Side-chain substitutions in an antibody Fv against cytochrome b-c1 complex subunit 6

The starting design was an antibody Fv lying across a mostly helical face of eukaryotic cytochrome b-c1 complex subunit 6. All structures and binding outcomes here came from prediction, and none from measurement.

Target sequence: MAGEEPVDVMPQIREECKPKCADSFQKYEACVQRVAAKGVGACDGQYFDFLHCIDKCSVPKIFKHLK

Starting design: VH: EVQLEESGGGLVTPGGSLRLSCAASGYTFSTYNMSWVRQTPEKRLEWVAFIDYAGRYKSYPDTVKGRFTISRDDAKNTLYLQMSSLQSEDTAMYYCTRNLLRGFDYWGRGTTLTVSS VL: QAVVTQESALTTSPGETVTLTCRSSTGAVTDDNFANWVQEKPDHLFTGLIGATSERMAGVPVRFSGSLIGGKAALTITGAQTEDEAIYFCALQIGRGWVFGGGTKLTVL

Modelled complex:
Amino acid sequence: MAGEEPVDVMPQIREECKPKCADSFQKYEACVQRVAAKGVGACDGQYFDFLHCIDKCSVPKIFKHLK
Amino acid sequence: EVQLEESGGGLVTPGGSLRLSCAASGYTFSTYNMSWVRQTPEKRLEWVAFIDYAGRYKSYPDTVKGRFTISRDDAKNTLYLQMSSLQSEDTAMYYCTRNLLRGFDYWGRGTTLTVSS
Amino acid sequence: QAVVTQESALTTSPGETVTLTCRSSTGAVTDDNFANWVQEKPDHLFTGLIGATSERMAGVPVRFSGSLIGGKAALTITGAQTEDEAIYFCALQIGRGWVFGGGTKLTVL
């Protein structure tokens, strides 16, 4: 690969990675439900964990697209 | 060609406020995470703000938390940094940068903030 | 507070292989730190080189490579060129933020 700016494949890759990150996303959704029921709290940490999982899954997929 | 252009820097007295802007072009702005990074007069790089592509998650180091707010306007391809309660330690060159896999692949040329009495 | 440490200066010659390292005070650097490398040239020209430990950014010459060696992140320049004279920063994801190293000044003589 000549090192050109890659085609924007990030939305596709994120969708491909969502199933592998279902557990972290479920923990985020559970947090959202608890906050709604109690009226207090935040779910930033759970959302970060989901994003971290997505980014980790994305590494090998970006490498394949840049070939 | 990816381009990032910061603006809005200047001279402020301690306790003042300022908003930085970053105009983005040459890529699909709305699908990328973005950060602000500053270089101090001592030439150290410090990360100061992060916003994800959806604008749902924002984070800051403790040194600026509560004083700085990152935001994005995807319709205008513009990233912002609202700064308040500025201190002399905030004096730096401020860079807009694009995140790719939690790295910093494209950088602007920076805008200078000087906080001095 | 986490500290990320780099060599303050290194000298090499055109055609030589040089390796820069990036150590974390919190422990061994792993792929979970998403180590990344940034080049600074005069005047304040910053360019991302490597992300996610070893992923070369678009347009970066193949002589630049990233790895983990002995619990540190490493940037290797295989066949250094005079235009590679620059300051190189590493950054690590630690917690929910990033910590930059102090930078390595690379001189190519």
């Amino acid at each position: 690969m000549a090192g050109e700016e890659p085609v924007d494949v990030m939305p596709q890759i994120r969708e491909e990675c969502k199933p592998k990150c279902a557990d972290s996303f479920q923990k985020y959704e559970a947090c959202v439900q608890r906050v709604a029921a109690k009226g207090v709290g935040a779910c930033d940490g759970q959302y970060f964990d989901f994003l971290h999982c997505i980014d980790k899954c994305s590494v090998p997929k970006i490498f394949k697209h840049l070939k | 060609e990816v381009q990032l252009e910061e603006s809005g820097g200047g001279l402020v007295t301690p306790g003042g406020s300022l908003r930085l802007s970053c105009a983005a072009s040459g890529y699909t702005f709305s699908t990328y995470n973005m950060s602000w990074v500053r270089q101090t007069p001592e030439k150290r790089l410090e990360w100061v703000a992060f916003i994800d592509y959806a604008g749902r998650y924002k984070s800051y180091p403790d040194t600026v938390k509560g004083r700085f707010t990152i935001s994005r306007d995807d319709a205008k391809n513009t990233l912002y940094l609202q700064m308040s309660s500025l201190q002399s330690e905030d004096t730096a060159m401020y860079y807009c940068t694009r995140n790719l896999l939690r790295g910093f692949d494209y950088w602007g040329r920076g805008t200078t903030l000087t906080v001095s009495s | 507070q986490a500290v990320v440490t780099q060599e303050s200066a290194l000298t090499t010659s055109p055609g030589e292989t040089v390796t820069l390292t990036c150590r974390s005070s919190t422990g061994a650097v792993t792929d979970d730190n998403f180590a990344n490398w940034v080049q600074e040239k005069p005047d304040h020209l910053f360019t991302g080189l490597i992300g996610a430990t070893s992923e070369r950014m678009a347009g970066v010459p193949v002589r630049f490579s990233g790895s983990l060696i002995g619990g540190k992140a490493a940037l290797t320049i295989t066949g250094a060129q005079t235009e590679d004279e620059a300051i190189y920063f590493c950054a690590l994801q630690i917690g929910r933020g990033w910590v930059f190293g102090g930078g390595t000044k690379l001189t190519v003589l």

Numbering runs sequentially along each chain, without an antibody scheme. Binder residues are marked heavy or light, and unmarked residues belong to the target.

Heavy Thr31 and Tyr53 met the target around Arg14, while heavy Tyr57 rested on Asp44, Tyr47, Phe48 and Leu51. Heavy Arg102 and light Asp32 formed salt bridges with Asp55 and Lys56, respectively, and heavy Leu101 lay against Val59 and Ile62. Each step altered the template, meaning the best design so far, and was judged against it.

Step 1 was heavy Tyr53Trp, in CDR-H2, where the tyrosine leaned on Arg14. According to the model, the substitution likely had no effect on binding, and the template stayed. Tryptophan leaned on the same arginine, so the larger ring apparently found nothing more to grip.

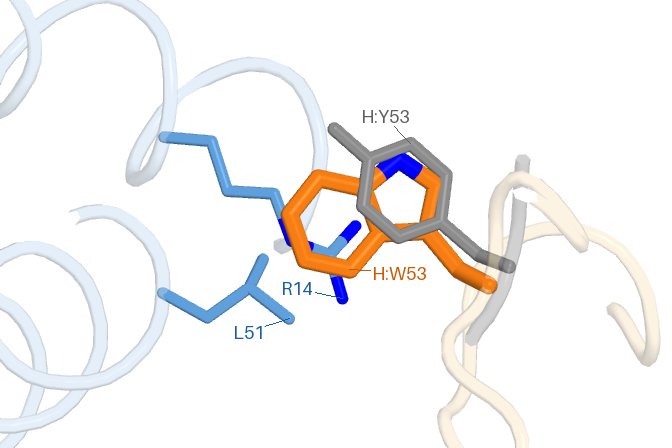
Heavy Tyr53Trp is shown near Arg14 and Leu51, with the old side chain gray, the new one orange and target residues blue. Throughout, dashed lines are the polar contacts of just the one model drawn; the discussion ignores those that don't recur across predictions.

Step 2, heavy Tyr57Leu, replaced the CDR-H2 ring covering Asp44, Tyr47, Phe48 and Leu51. Carrying leucine, the binder was improved in predicted binding and became the template. Leucine kept those partners, while heavy Leu101 gained Ser58 and Phe63 and light Asp32 reached His52. This largely hydrophobic patch may prefer a side chain without a hydroxyl, which is costly to bury unpaired.

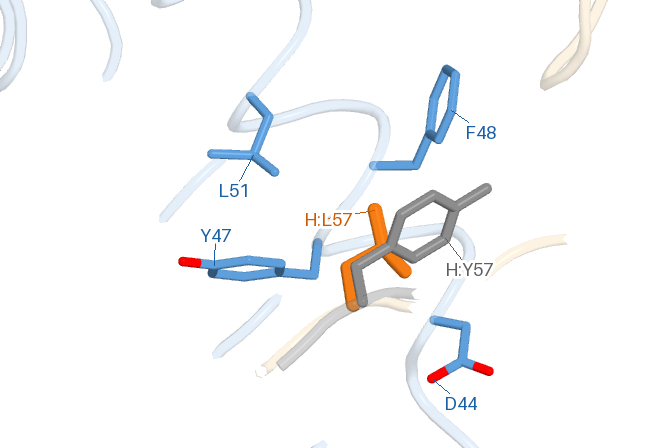
Heavy Tyr57Leu is shown with Asp44, Tyr47, Phe48 and Leu51.

Step 3 was heavy Asn33His, in CDR-H1, where asparagine only grazed Arg14 and Asp55. In silico, the variant's affinity improved over the template, and it was carried forward. Histidine packed against Leu51 and hydrogen-bonded to Asp55. A ring offering both a flat face and a donor probably suited these unlike neighbors, outweighing the lost contacts of heavy Thr28 with Asp8 and heavy Leu101 with Phe63.

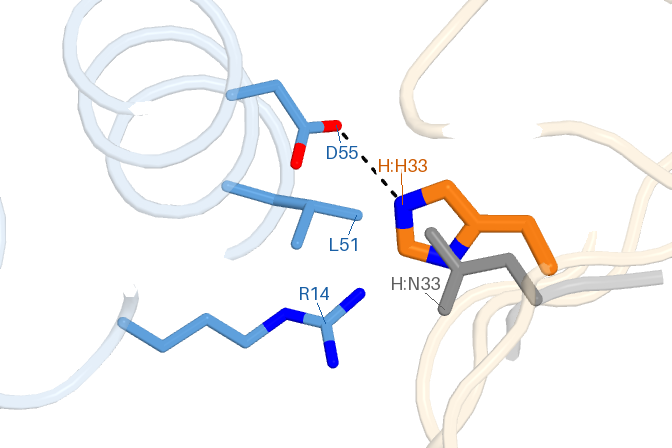
Heavy Asn33His is shown with Arg14, Leu51 and Asp55.

Step 4, light Asp32Glu, lengthened the CDR-L1 acid paired with Lys56. Predicted binding was preserved in the mutant, and the template was unchanged. Glutamate kept the salt bridge and added packing against the lysine, suggesting that either length could supply the charge.

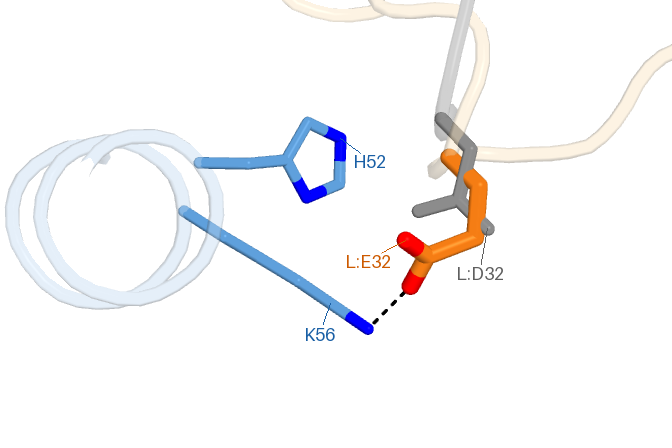
Light Asp32Glu is shown with His52 and Lys56.

Step 5 was heavy Leu101Arg, in CDR-H3, where leucine nestled among Met10, Asp55, Ser58, Val59 and Ile62. Introducing arginine was predicted to lower binding sharply, and it was dropped. The variant could not be placed reliably on the target, so its contacts were unknown. A long, charged side chain plausibly fitted poorly in this mostly nonpolar site.

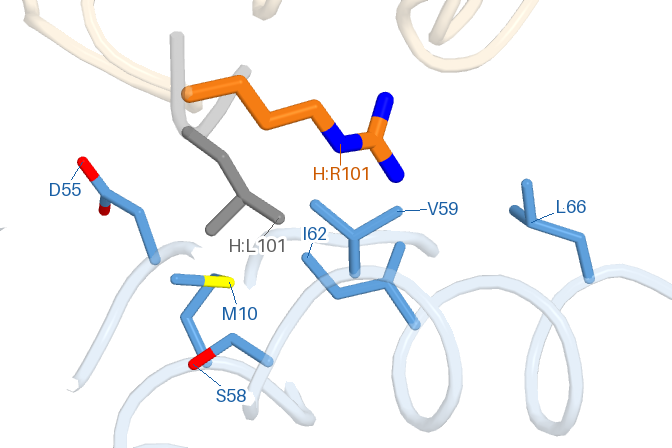
Heavy Leu101Arg is shown with Met10, Asp55, Ser58, Val59, Ile62 and Leu66.

Step 6 combined heavy Thr31Asp, Arg56Ile, Leu57Phe and Gly103Ile. The threonine had a backbone hydrogen bond to Arg14, the arginine touched Tyr47, the leucine covered Asp44, Tyr47 and Phe48, and the glycine had no lasting partner. The model flagged the set as probably tighter, making it the new template. Aspartate kept the backbone bond and packed against Met10 and Pro11, heavy Ile56 and Phe57 retained their predecessors' partners, and heavy Ile103 reached Phe63. Added nonpolar contact may have helped, though no single substitution could be credited.

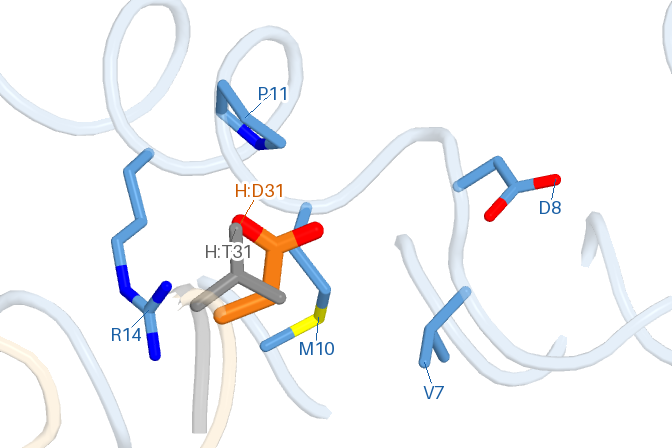
Heavy Thr31Asp is shown with Val7, Asp8, Met10, Pro11 and Arg14.

Step 7 joined heavy Tyr32Thr and Leu101Met with light Asp32Glu and Ala52Phe. The tyrosine touched Val7, the leucine Met10, Asp55, Ser58 and Val59, the aspartate Lys56, and the alanine Val59. By the model's account, these likely left binding as it was, and none was kept. The old partners remained, while methionine added Ile62, glutamate hydrogen-bonded to His52, and phenylalanine reached Lys56. Losses between heavy Asp31 and Met10 and between heavy Leu100 and Phe63 may have offset these gains.

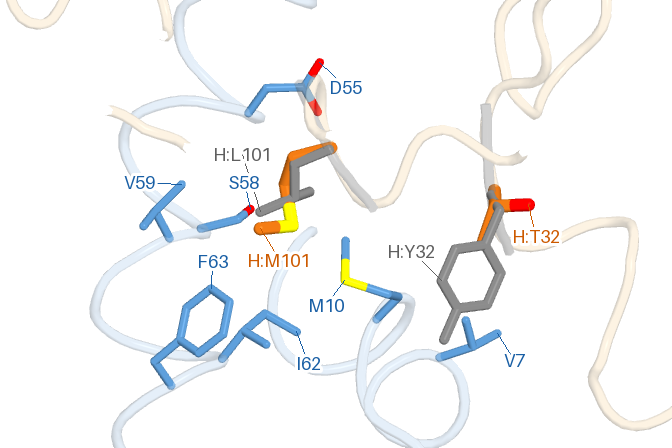
Heavy Leu101Met and Tyr32Thr are shown with Val7, Met10, Ser58, Val59 and Ile62 among their neighbors.

Step 8 comprised heavy Tyr53Glu, Arg98Met and Leu101Glu with light Arg96Leu. The tyrosine lay on Arg14 and Leu51, the leucine occupied its site beside Val59, the light arginine touched Phe48, and the heavy arginine had no consistent contact. With these changes the binder was severely impaired in predicted binding, and the template stood. No dependable complex emerged. Glutamate at heavy 101, near both nonpolar residues and acidic Asp55, was one plausible cause among the four.

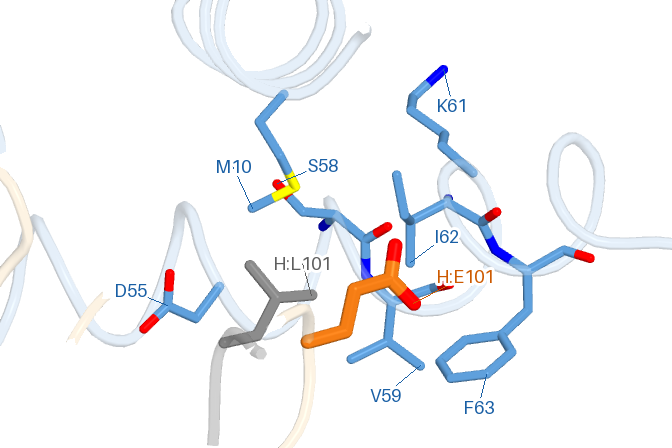
Heavy Leu101Glu, laid onto the template's pose, is shown with Met10, Asp55, Ser58, Val59 and Ile62 among its neighbors.

Step 9 brought heavy Thr28Tyr and His33Arg together with light Phe34Tyr and Ala52Leu. The threonine hydrogen-bonded to Asp8, the histidine engaged Leu51 and Asp55, the phenylalanine covered His52 and Lys56, and the alanine touched Val59. Computed affinity declined steeply, and the set was discarded. Heavy Tyr28 traded its bond for contact with Val7, and heavy Arg33 formed a salt bridge with Asp55 but left Leu51. Light Tyr34 hydrogen-bonded to His52 but left Lys56, while light Leu52 added Phe63. Heavy Leu101 also lost Met10 and Ser58, so the new bonds perhaps failed to repay the disturbed packing.

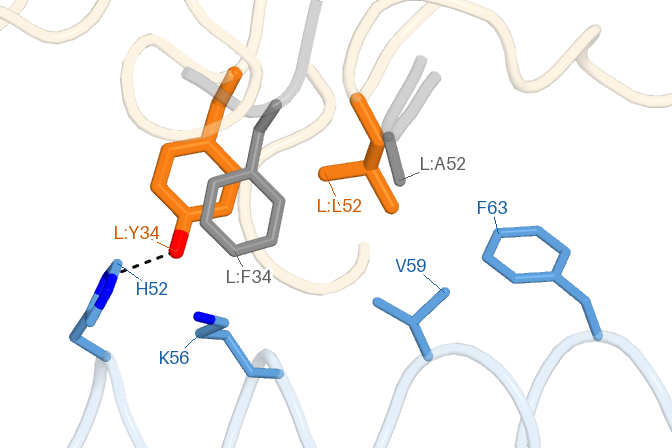
Light Phe34Tyr and Ala52Leu are shown with His52, Lys56, Val59 and Phe63.

Step 10 was heavy Asp31Glu, at the residue touching Met10 and Pro11 and making a backbone hydrogen bond with Arg14. The mutant's modelled binding was preserved, so aspartate stayed. Glutamate kept everything and added a salt bridge with Arg14, which may have earned little because water competes for both charges.

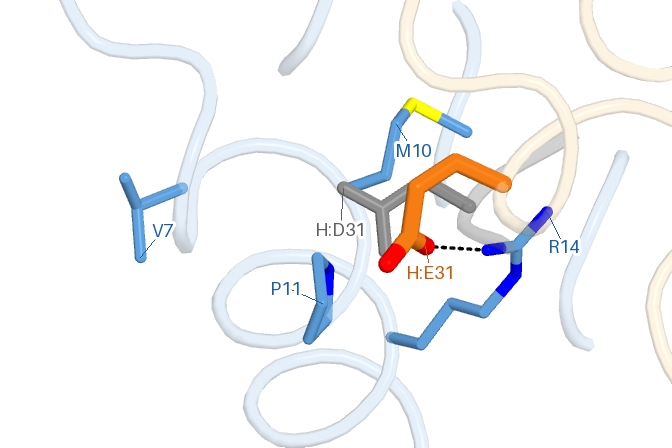
Heavy Asp31Glu is shown with Val7, Met10, Pro11 and Arg14.

Step 11 made heavy Leu101Arg on the current template, whose leucine contacted Met10, Asp55, Ser58 and Val59. The substitution was expected to lower binding greatly and was not kept. This time contacts could be read: arginine formed a salt bridge with Asp55 and a hydrogen bond with Ser58, but came close to the positive Arg14. Repulsion and partial burial of its charge probably outweighed the new bonds.

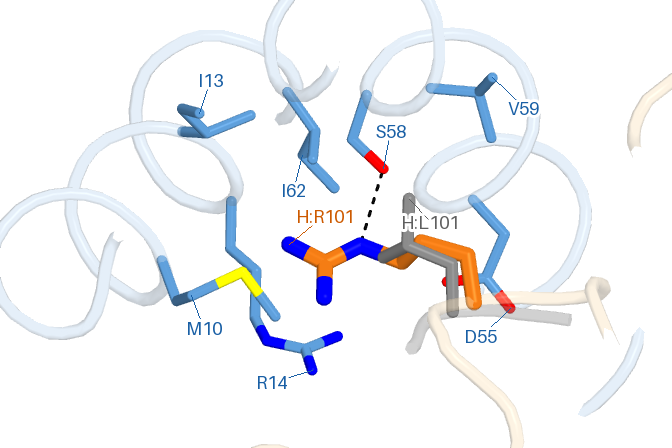
Heavy Leu101Arg is shown with Met10, Ile13, Arg14, Asp55, Ser58, Val59 and Ile62.

Step 12, heavy Arg102Gln, replaced the CDR-H3 residue salt-bridged to Asp55. It was flagged in the model as probably indistinguishable from the template, which remained. Glutamine packed against Asp55 and hydrogen-bonded to it, so a neutral donor seemed sufficient here.

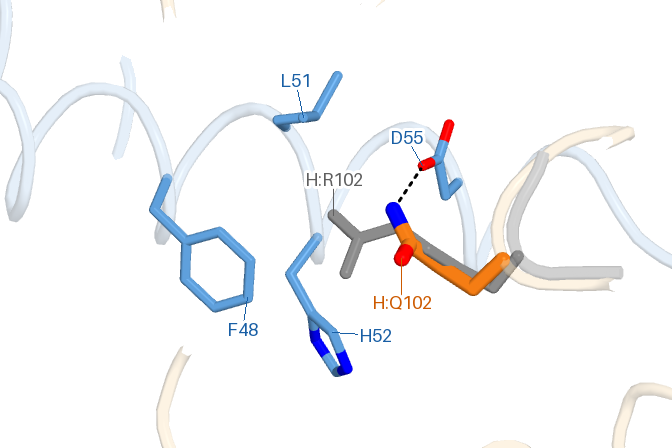
Heavy Arg102Gln is shown with Phe48, Leu51, His52 and Asp55.

Step 13 combined heavy Ala54Ser and Ile56Leu with light Phe34Met and Gly95Ser. The isoleucine packed against Tyr47 and the phenylalanine against His52 and Lys56, while the alanine merely brushed Tyr47 and the glycine Phe48. The model indicated that binding was likely much diminished, and the template was retained. Heavy Ser54 and Leu56 only skimmed Tyr47, light Met34 only skimmed His52 and Val59, and light Ser95 had no stable partner. Looser packing at two sites was a reasonable explanation, despite some gains around Leu51 and Phe48.

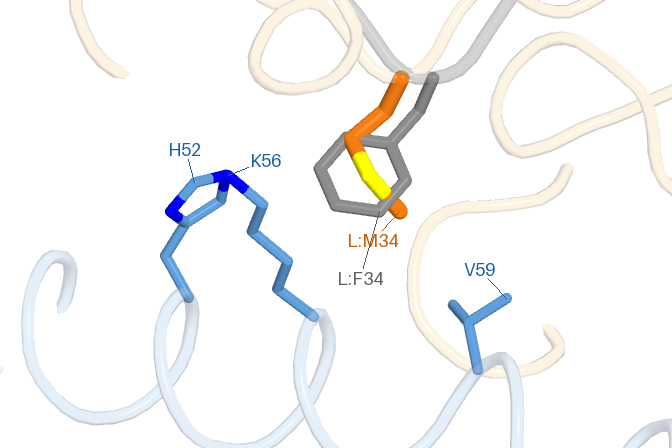
Light Phe34Met is shown with His52, Lys56 and Val59.

Step 14 joined heavy Ala54Leu and Arg102Gln with light Gln93Leu and Arg96Pro. The alanine grazed Tyr47, the heavy arginine paired with Asp55, the glutamine grazed Phe48 and His52, and the light arginine lay on Phe48. Carrying all four, the binder was improved in predicted binding and took over as template. Heavy Leu54 still only grazed Tyr47, heavy Gln102 hydrogen-bonded to Asp55, and light Leu93 and Pro96 both packed against Phe48. Since the glutamine alone had made no clear difference, nonpolar cover for Phe48 from CDR-L3 was a plausible contributor, though never isolated.

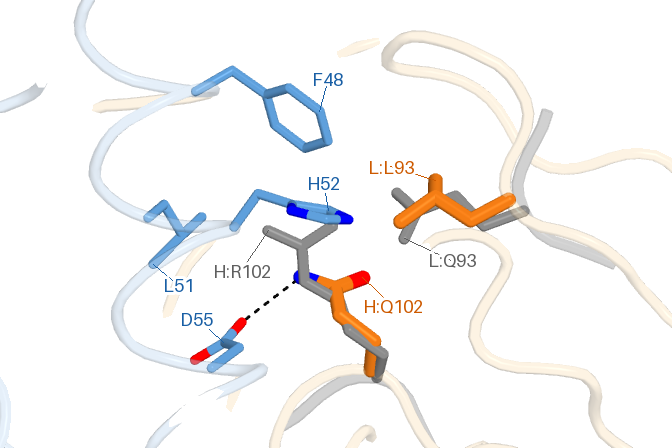
Heavy Arg102Gln and light Gln93Leu are shown with Phe48, Leu51, His52 and Asp55.

Step 15 was heavy Gly26Ile, at a CDR-H1 position without a persistent target contact. In silico, affinity was on par with the template, and glycine stayed. Isoleucine found no partner either, presumably lying too far away to matter.

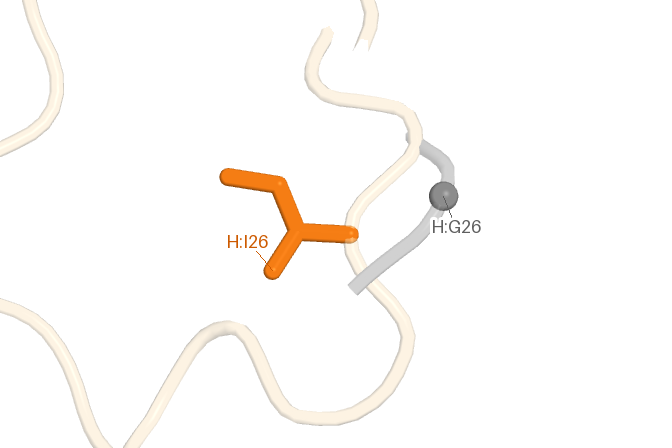
Heavy Gly26Ile is shown, with no target residue near enough to draw.

Step 16 comprised heavy Ile56Asn, Phe57Tyr and Gln102Thr with light Met57Phe. The isoleucine touched Tyr47, the phenylalanine Asp44, Tyr47 and Phe48, the glutamine Asp55, and the methionine Phe63. The mutant's predicted binding was greatly diminished, and it was set aside. Its placement was too uncertain to give contacts. Adding polar groups beside Tyr47 may have hurt, consistent with step 2, but the other two changes could also have been responsible.

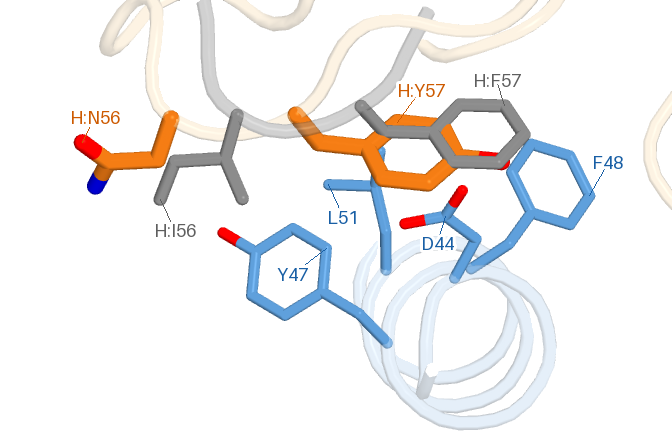
Heavy Phe57Tyr and Ile56Asn are shown with Asp44, Tyr47, Phe48 and Leu51.

Step 17 combined heavy Tyr27His, His33Ala and Leu101Gly with light Glu55Asp. The tyrosine had no regular partner, the histidine held Leu51 and Asp55, the leucine met Asp55, Ser58 and Val59, and the glutamate touched Val59 and Phe63. Introducing them was predicted to lower binding drastically, so the template held. Heavy His27 and Ala33 made no lasting contact, heavy Gly101 scarcely reached Asp55 and Val59, and light Asp55 kept only Phe63. The shorter side chains probably left gaps in the middle of the interface.

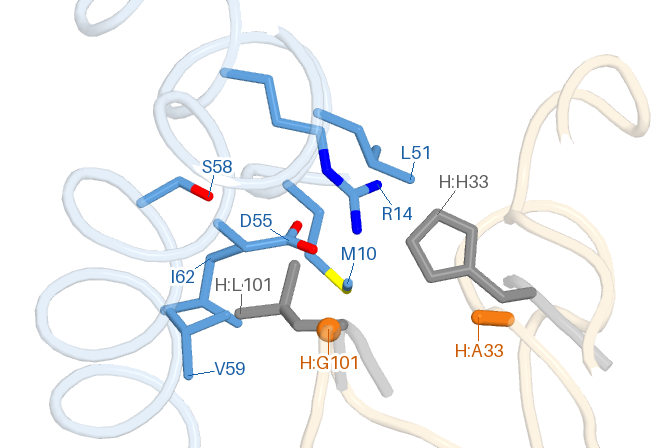
Heavy Leu101Gly and His33Ala are shown with Met10, Arg14, Leu51, Asp55, Ser58, Val59 and Ile62.

The best design overall came from step 14, with a confidently modelled interface and far better predicted binding than the start. It carried heavy Thr31Asp, Asn33His, Ala54Leu, Arg56Ile, Tyr57Phe, Arg102Gln and Gly103Ile, plus light Gln93Leu and Arg96Pro.

Final design: VH: EVQLEESGGGLVTPGGSLRLSCAASGYTFSDYHMSWVRQTPEKRLEWVAFIDYLGIFKSYPDTVKGRFTISRDDAKNTLYLQMSSLQSEDTAMYYCTRNLLQIFDYWGRGTTLTVSS VL: QAVVTQESALTTSPGETVTLTCRSSTGAVTDDNFANWVQEKPDHLFTGLIGATSERMAGVPVRFSGSLIGGKAALTITGAQTEDEAIYFCALLIGPGWVFGGGTKLTVL

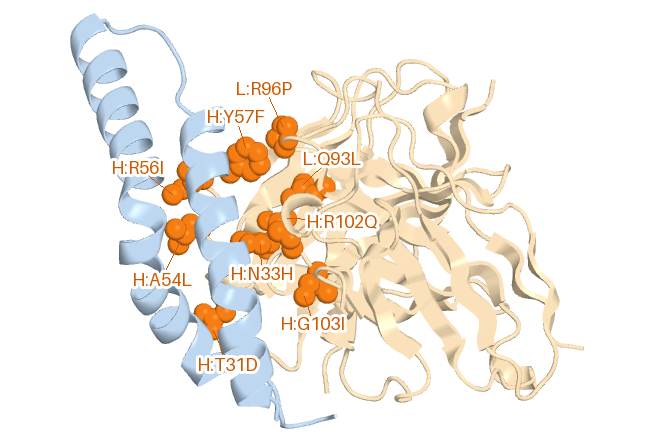
The whole final complex is shown with the target pale blue, the binder pale orange and the side chains that differ from the start as orange spheres.

For this target, the predictions favored nonpolar cover on both sides of a polar center. On one side, Tyr47 and Phe48 were met by heavy Ile56, leucine or phenylalanine at heavy 57, and light Leu93 and Pro96. On the other, heavy Leu100, Leu101 and Ile103 covered Met10, Val59, Ile62 and Phe63 between them. Several of these residues were assessed only in groups or never varied. In the center, the predictions favored histidine at heavy 33 for Leu51 and Asp55, and accepted arginine or glutamine at heavy 102 for Asp55. Either acid served at light 32 for Lys56, with light Phe34 packed alongside.

The clearest thing to avoid was arginine at heavy 101, and probably any charge there. Grouped changes also cautioned against shrinking heavy 33 or 101, replacing light Phe34, and adding polar groups beside Tyr47. Extra salt bridges did not by themselves improve predicted binding.